Q: How does a small helical binder cover a surface where oily side chains lie among charged ones, burying the first without stranding the second away from water? The target is FlgN protein from Hydrogenoanaerobacterium, and the binder is a 63-residue minibinder.

Target sequence: MNEIKVTMDLLHQKKELFLSYEQTTNQMLDCDIEEMEIFFNRREELIEKIDAINAKIAQAAEQDTSSVLLQAIKNKCARNDLPEHLLCVFDLSQTVFSVINRISNIEPQIMARLMQSKTELENLIKSTNNTPKIAKYLNTVNPTYESGTFLNFKK

Starting binder: DIEKLIVKNYRLRFRIFLRNLPDNPDSRKILKKIAEEFQEVVGSSDMDIELAEIFLEKVEEAE

This is the structural model for those sequences.
């Protein structure tokens, strides 16, 4: 078995899983807050698949007793220190890392949405508590929801 | 509960990035930023504050 070819196939699968994770994360920028948990669950499923791929990559890398393949996978050495036949592994791993970097740049916007939604729901509850019947109903139906709903009921 | 989703998201982000980013200074900056944001967000929960400190220690060990 050619561990380099197996590693390349697994790294391609890993890249596709992280691209799907990125796509899911982008959907969370535009989704309704109600839908957030669906996307969190989808990302968690992707993480489980990525962990399984990593286990298979580790197994393939163990076939190389020199540990040079593992260094290429993890980018633990300079590109110039690698044999030419391992540069494709190094470069594909770099591509996977760049996708992860893009995801890390999106994540603060997701957190900002969650924090803003929490704050707006708290303000909505405070405002509607001056209308006891409506406030009681809203507290049972919309415990974590966005302020937009509140404005629809003001008039 | 939106606070539980926030905490869960930080735990999953740290897990996936720690296991999948290269061990270099740029990756450590990303992980440190995640841990510091978690520490700022968790509020008064002693368990979550301790977990955030564990995340920061893991970033420093990766050096």
């Amino acid at each position: 078995m050619n561990e380099i070819k197996v590693t390349m196939d697994l790294l391609h699968q890993k890249k596709e899983l992280f691209l799907s994770y990125e796509q899911t994360t982008n959907q969370m920028l535009d989704c309704d807050i109600e839908e957030m948990e669906i996307f969190f669950n989808r990302r968690e499923e992707l993480i489980e698949k990525i962990d399984a791929i990593n286990a298979k990559i580790a197994q393939a890398a163990e076939q190389d007793t020199s540990s040079v393949l593992l260094q290429a996978i993890k980018n633990k050495c300079a590109r110039n220190d690698l044999p030419e036949h391992l540069l494709c592994v190094f470069d594909l791993s770099q591509t996977v890392f760049s996708v992860i970097n893009r995801i890390s740049n999106i994540e603060p916007q997701i957190m900002a949405r969650l924090m803003q939604s929490k704050t707006e729901l708290e303000n909505l509850i405070k405002s509607t508590n001056n209308t006891p019947k409506i406030a009681k109903y809203l507290n049972t139906v919309n415990p974590t929801y966005e302020s937009g709903t509140f404005l629809n009921f003001k008039k | 509960d939106i606070e539980k989703l926030i905490v869960k998201n930080y735990r999953l982000r740290f897990r996936i990035f720690l296991r999948n980013l290269p061990d270099n200074p740029d990756s450590r900056k990303i992980l440190k930023k995640i841990a510091e944001e978690f520490q700022e967000v968790v509020g008064s929960s002693d368990m979550d504050i301790e977990l955030a400190e564990i995340f920061l220690e893991k970033v420093e060990e990766a050096e």

A: Every structure and outcome here is predicted, and none rests on a binding measurement. Each trial edits the best design so far, called the reference, and only an improvement replaces it.

Q: On the binder's first helix, R15 forms salt bridges with target E48 and D51. What is the verdict on R15→K: tighter, looser or the same?

A: About the same predicted binding, so R15 stays. Lysine only grazes target I47 and D51, which suggests that those salt bridges add little.

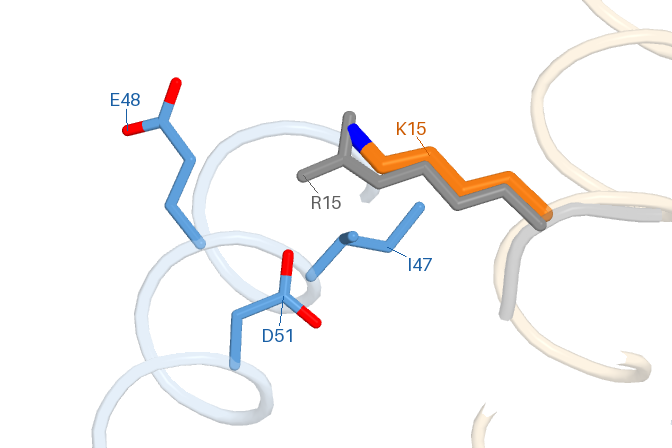
Binder R15→K is shown with the old side chain gray, the new one orange, and target I47, E48 and D51 blue. These views use one predicted model apiece and draw its polar contacts as dashes; the text goes by what most predictions agree on, which may be fewer bonds.

Q: Binder I16 rests against target F18, Y21 and I47. Which is predicted to bind more tightly, the I16→V variant or the reference?

A: The variant, which becomes the reference. Valine keeps contact with F18 and I47. It is still hydrophobic but a carbon smaller, and may fit this patch with less crowding.

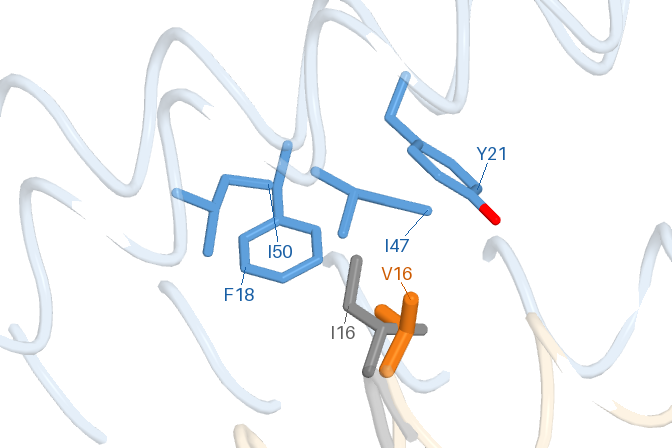
Binder I16→V is shown with target F18, Y21, I47 and I50.

Q: Binder E3 now just brushes target K118. How does E3→K compare with the reference?

A: It probably underperforms, and is dropped. Lysine finds no lasting contact, and placing a positive charge near K118 plausibly turns attraction into repulsion.

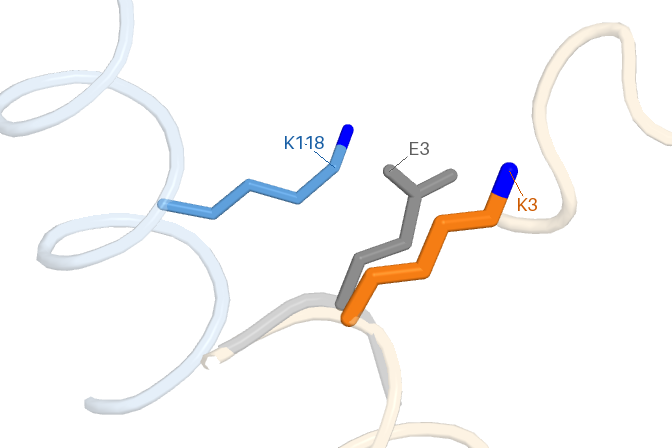
Binder E3→K is shown with target K118.

Q: Binder Y10 lies against target M111. Binder N20 hydrogen-bonds to target K14 and N54 and touches F18, while binder D23, in a loop, has no regular partner. True or false: Y10→Q/N20→M/D23→Q would boost affinity.

A: False; predicted affinity falls sharply. The variant has no reliable placement on the target, so its contacts cannot be read. Losing the N20 hydrogen bonds could matter, but this trial cannot separate the edits.

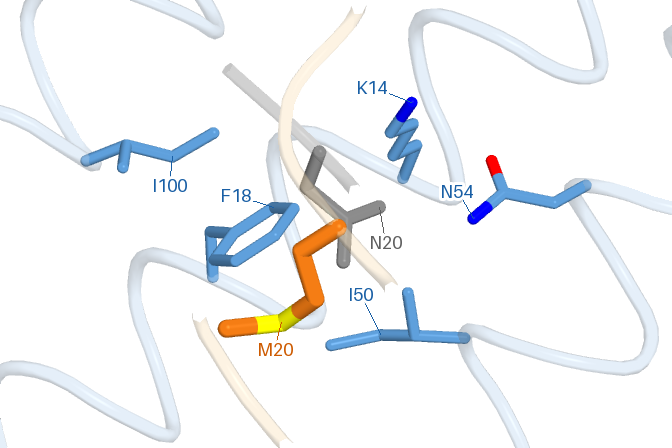
Binder N20→M is shown with target K14, F18, I50, N54 and I100.

Q: Binder I6 nestles against target M111, L114 and M115. Is I6→E a gain-of-affinity edit?

A: No, it greatly reduces predicted affinity, and no convincing bound arrangement emerges. The likely cost is pulling a carboxylate out of water onto a hydrophobic patch. I6 stays.

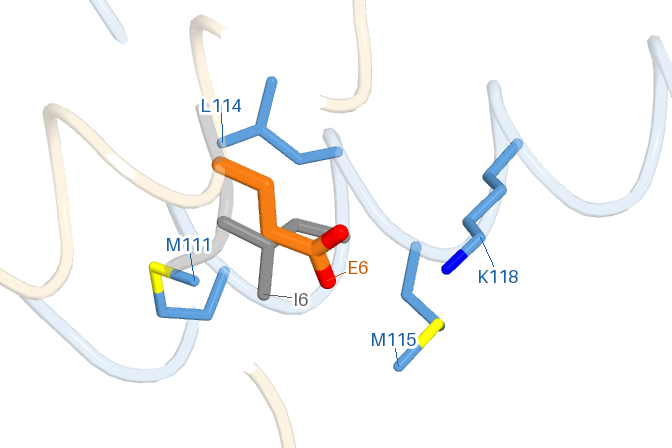
Binder I6→E is shown with target M111, L114, M115 and K118.

Q: Returning to binder N20, with its links to target K14, N54 and F18, does N20→R alone make a weaker binder?

A: Yes, a far weaker one by prediction, with its position on the target uncertain. Arginine is probably too long for the space asparagine occupies, and it brings positive charge toward K14. N20 is kept.

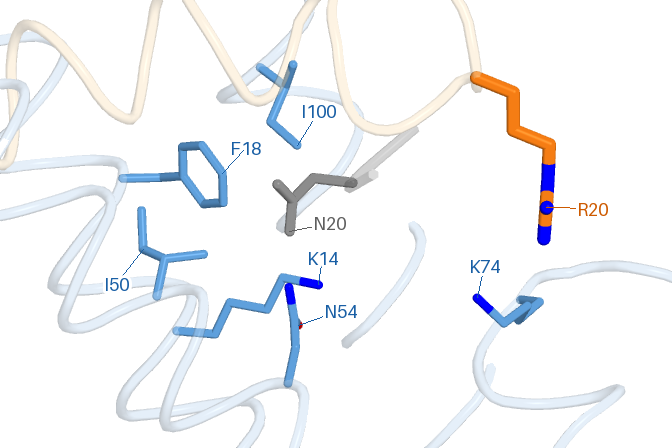
Binder N20→R, laid onto the earlier design's pose, is shown with target K14, F18, I50, N54, K74 and I100.

Q: Binder R13 lies along target E107 and forms a salt bridge with it. Is binding with R13→K tighter, looser or the same?

A: Looser, as modelled. Lysine still touches E107 but loses the salt bridge, while a new one appears between binder D23 and target K76. Keeping a charge at position 13 without pairing it may be the cost.

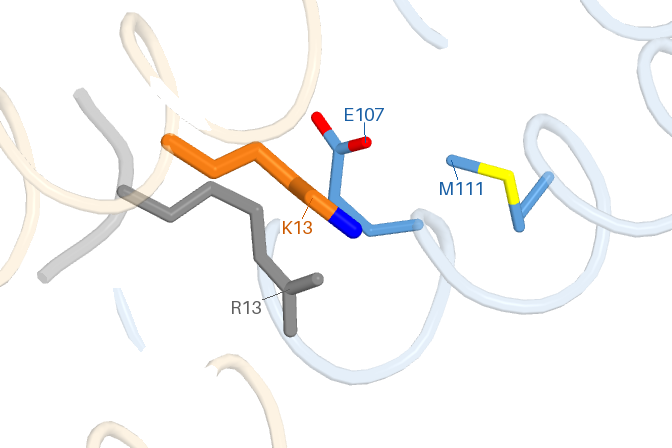
Binder R13→K is shown with target E107 and M111.

Q: In the reference, binder D23 has no persistent target contact. Which binds more tightly, the D23→S variant or the reference?

A: Neither; the predictions look equivalent, and D23 remains. Serine only skims target K76, so this loop position seems peripheral.

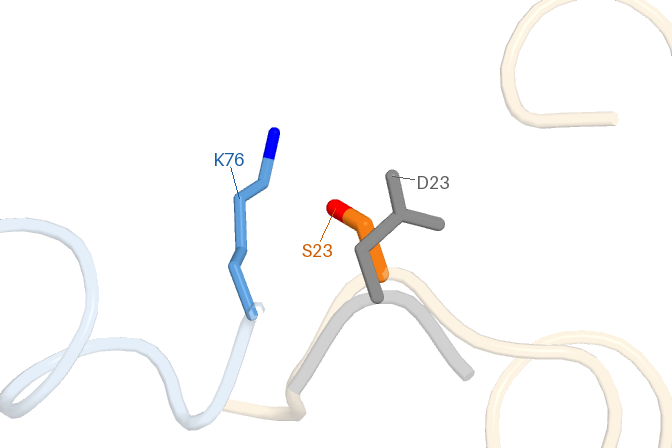
Binder D23→S is shown with target K76.

Q: On the binder's second helix, I30 lightly touches target N101 and S104. How does I30→L fare?

A: It probably matches the reference, and is not kept. Leucine grazes S104. Elsewhere, binder I6 meets target K118, and binder E3 nears the like-charged target E122. Such a conservative swap at the rim apparently matters little.

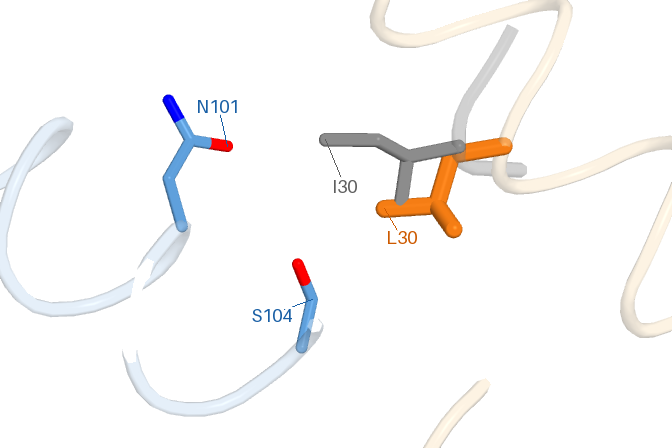
Binder I30→L is shown with target N101 and S104.

Q: Binder I2 contacts target L114 and K118, binder R13 pairs with target E107, and binder F17 covers target I100, I103 and S104. True or false: I2→T/R13→M/F17→L would raise affinity.

A: False; predicted affinity stays level, and the reference stands. Threonine keeps the same neighbours, methionine touches E107 without a salt bridge, and leucine hardly reaches I100 and S104. Binder N9 gains a hydrogen bond to E107, binder L12 meets target Y21 and R43, and binder K8 loses its salt bridge to target E44. Gains and losses may cancel.

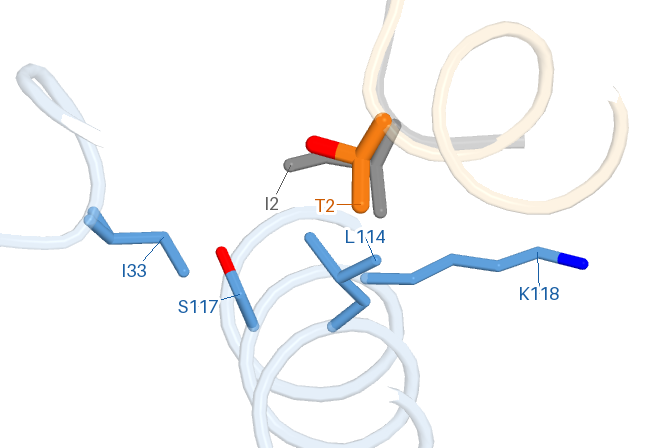
Binder I2→T is shown with target I33, L114, S117 and K118.

Q: Binder R13 therefore still has its salt bridge to target E107. Does R13→Q gain affinity?

A: Yes, predicted affinity improves, and Q13 joins V16 in the reference. Glutamine still lies against E107, which now also takes a hydrogen bond from binder N9 and touches binder F17. A shorter, neutral side chain may let those neighbours settle closer without leaving an unpaired charge on the binder, as lysine seems to.

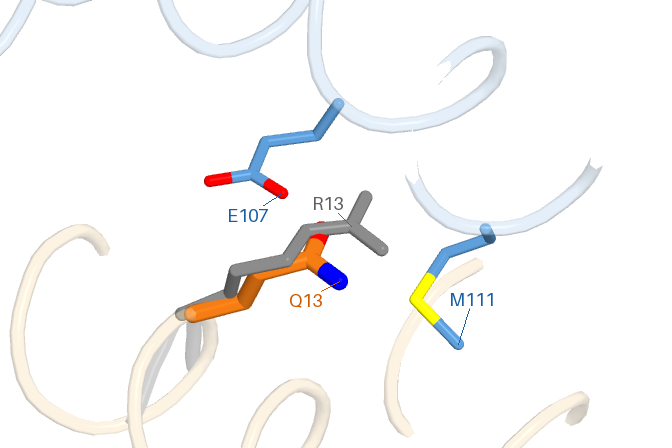
Binder R13→Q is shown with target E107 and M111.

Q: Binder N9 touches target F40 and M111 and hydrogen-bonds to R43 and E107. Binder L12 sits against target E44 and I47, and binder R15 now touches I47 and pairs with target D51. Does N9→S/L12→Q/R15→H weaken binding?

A: No, it is predicted to be stronger, and all three edits carry forward. Serine retains only F40. Glutamine hydrogen-bonds to R43, E44 and the F40 backbone while still touching I47. Histidine keeps I47 and hydrogen-bonds to D51.

Elsewhere, binder L5 gains target M36, binder K8 trades its E44 salt bridge for contact with F40, and binder I30 leaves target S104. The glutamine's polar network is a plausible source of the gain, though no edit is isolated.

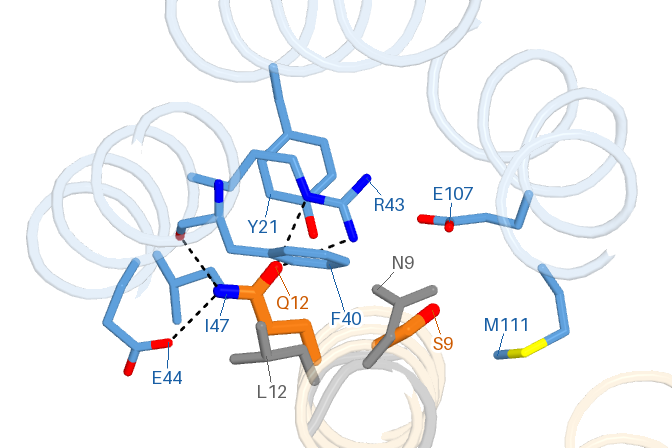
Binder L12→Q and N9→S are shown with target Y21, F40, R43, E44, I47, E107 and M111.

Q: In this reference, binder V16 sits among target F18, Y21 and I47. What is the verdict on V16→E?

A: Much looser predicted binding, so V16 stays. Glutamate keeps I47, loses the aromatic contacts and comes close to target D51. Burying a charge near another acid probably explains the drop.

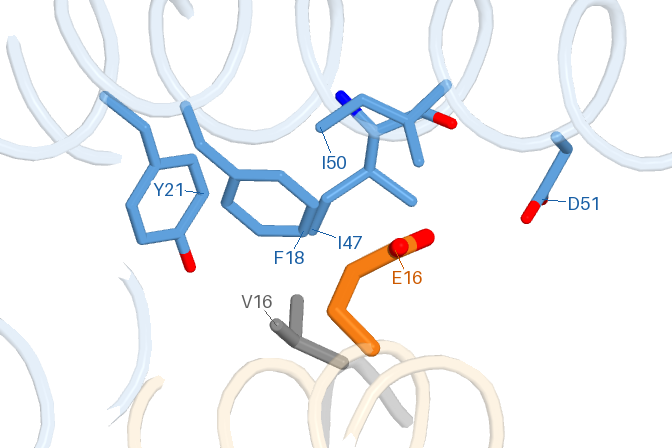
Binder V16→E is shown with target F18, Y21, I47, I50 and D51.

Q: Binder Q13 rests on target E107. Which holds the target more tightly, the Q13→K variant or the reference?

A: The reference is predicted to. Lysine again touches E107 without forming a salt bridge. Binder K8 gains a salt bridge to target E37 and a hydrogen bond to N41, and binder H15 leans on target D51, but these apparently fail to compensate. An opposite charge nearby does not guarantee a useful pair.

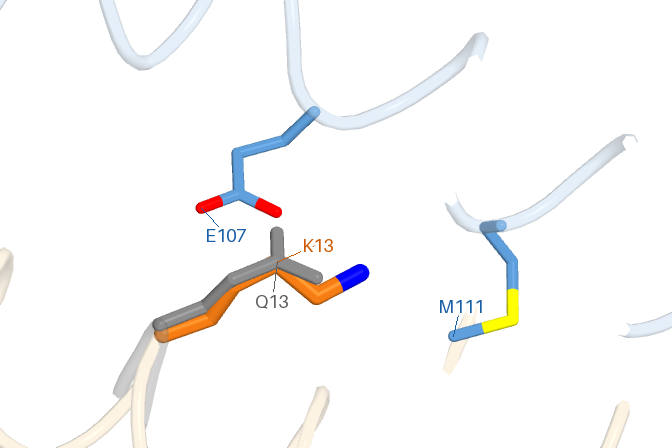
Binder Q13→K is shown with target E107 and M111.

Q: Binder D1, at the start of the chain, makes no sustained contact. How does D1→S affect the design?

A: It probably matches the reference, so D1 remains. Serine also finds no partner. The salt bridge from binder E3 to target K118 disappears, seemingly at little cost.

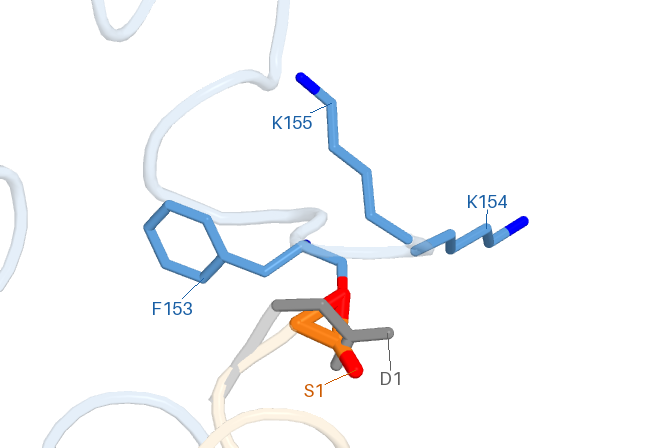
Binder D1→S is shown with target F153, K154 and K155.

Q: Binder E3 pairs with target K118, binder N20 bonds to target K14 and N54 beside F18, and binder P22 lies against target F97. True or false: E3→M/N20→D/P22→D would boost affinity.

A: False; computed affinity drops steeply. Methionine touches K118 without the salt bridge, and D22 loses F97. D20 forms a salt bridge with K14, hydrogen-bonds to N54 and contacts target F18 and I100. Those contacts look favorable, but partly burying an acid may be costly, as may losing the proline. The blame cannot be assigned to one edit.

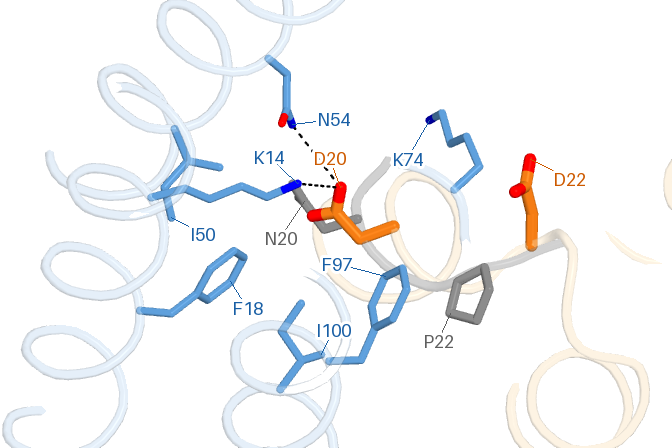
Binder N20→D and P22→D are shown with target K14, F18, I50, N54, K74, F97 and I100.

Q: Binder K8 touches target F40. Binder Q12 hydrogen-bonds to target R43, E44 and the F40 backbone and touches I47, while binder G43, in a loop, has no stable contact. Is K8→M/Q12→I/G43→S a gain in affinity?

A: No, it greatly reduces predicted affinity. Methionine keeps F40, isoleucine contacts F40, E44 and I47 without hydrogen bonds, and serine has no steady partner. Binder H15 also loses I47. Removing the glutamine network is a likely cause, although the other edits could contribute.

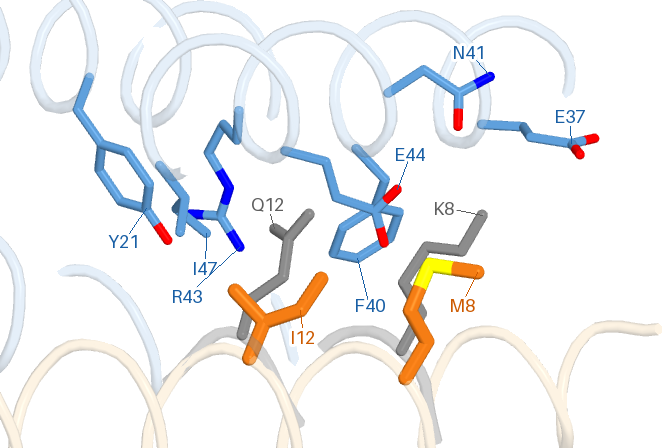
Binder Q12→I and K8→M are shown with target Y21, E37, F40, N41, R43, E44 and I47.

Q: Which design comes out best overall?

A: The one carrying N9→S/L12→Q/R13→Q/R15→H/I16→V. It is predicted to be far better than the start, with a confidently modelled interface.

Final binder: DIEKLIVKSYRQQFHVFLRNLPDNPDSRKILKKIAEEFQEVVGSSDMDIELAEIFLEKVEEAE

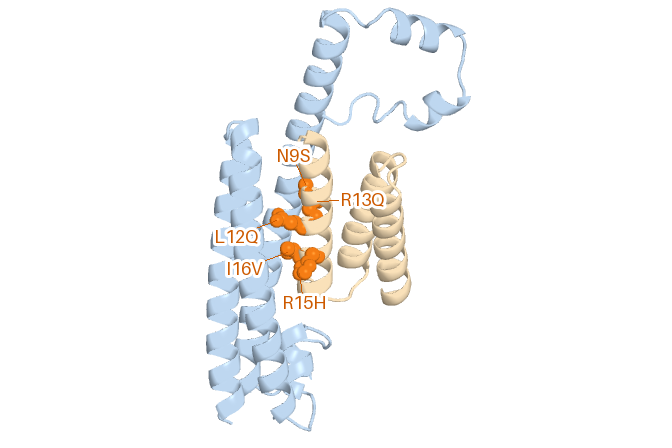
The final complex is shown with the target pale blue, the binder pale orange, and side chains that differ from the start as orange spheres.

Q: What does this target want from a binder?

A: The predictions favor an interface carried by the binder's first helix and the loop after it. Hydrophobic side chains suit binder position 6, against target M111, L114 and M115, and position 16, where valine does better than isoleucine against target F18, Y21 and I47. Binder L5, Y10, F17, L21 and P22 extend that nonpolar contact, though none is tested alone.

Among these, the predictions favor neutral polar side chains: binder N20 at target K14 and N54, binder Q13 beside target E107, and binder Q12 at target R43 and E44, the last in combination with binder S9 and H15. They disfavor glutamate at binder positions 6 and 16, arginine at 20, and lysine at 3 and 13, while the single edits at 1, 23 and 30 change little. Despite the target's many charges, fit and hydrogen bonding appear to count for more than salt bridges.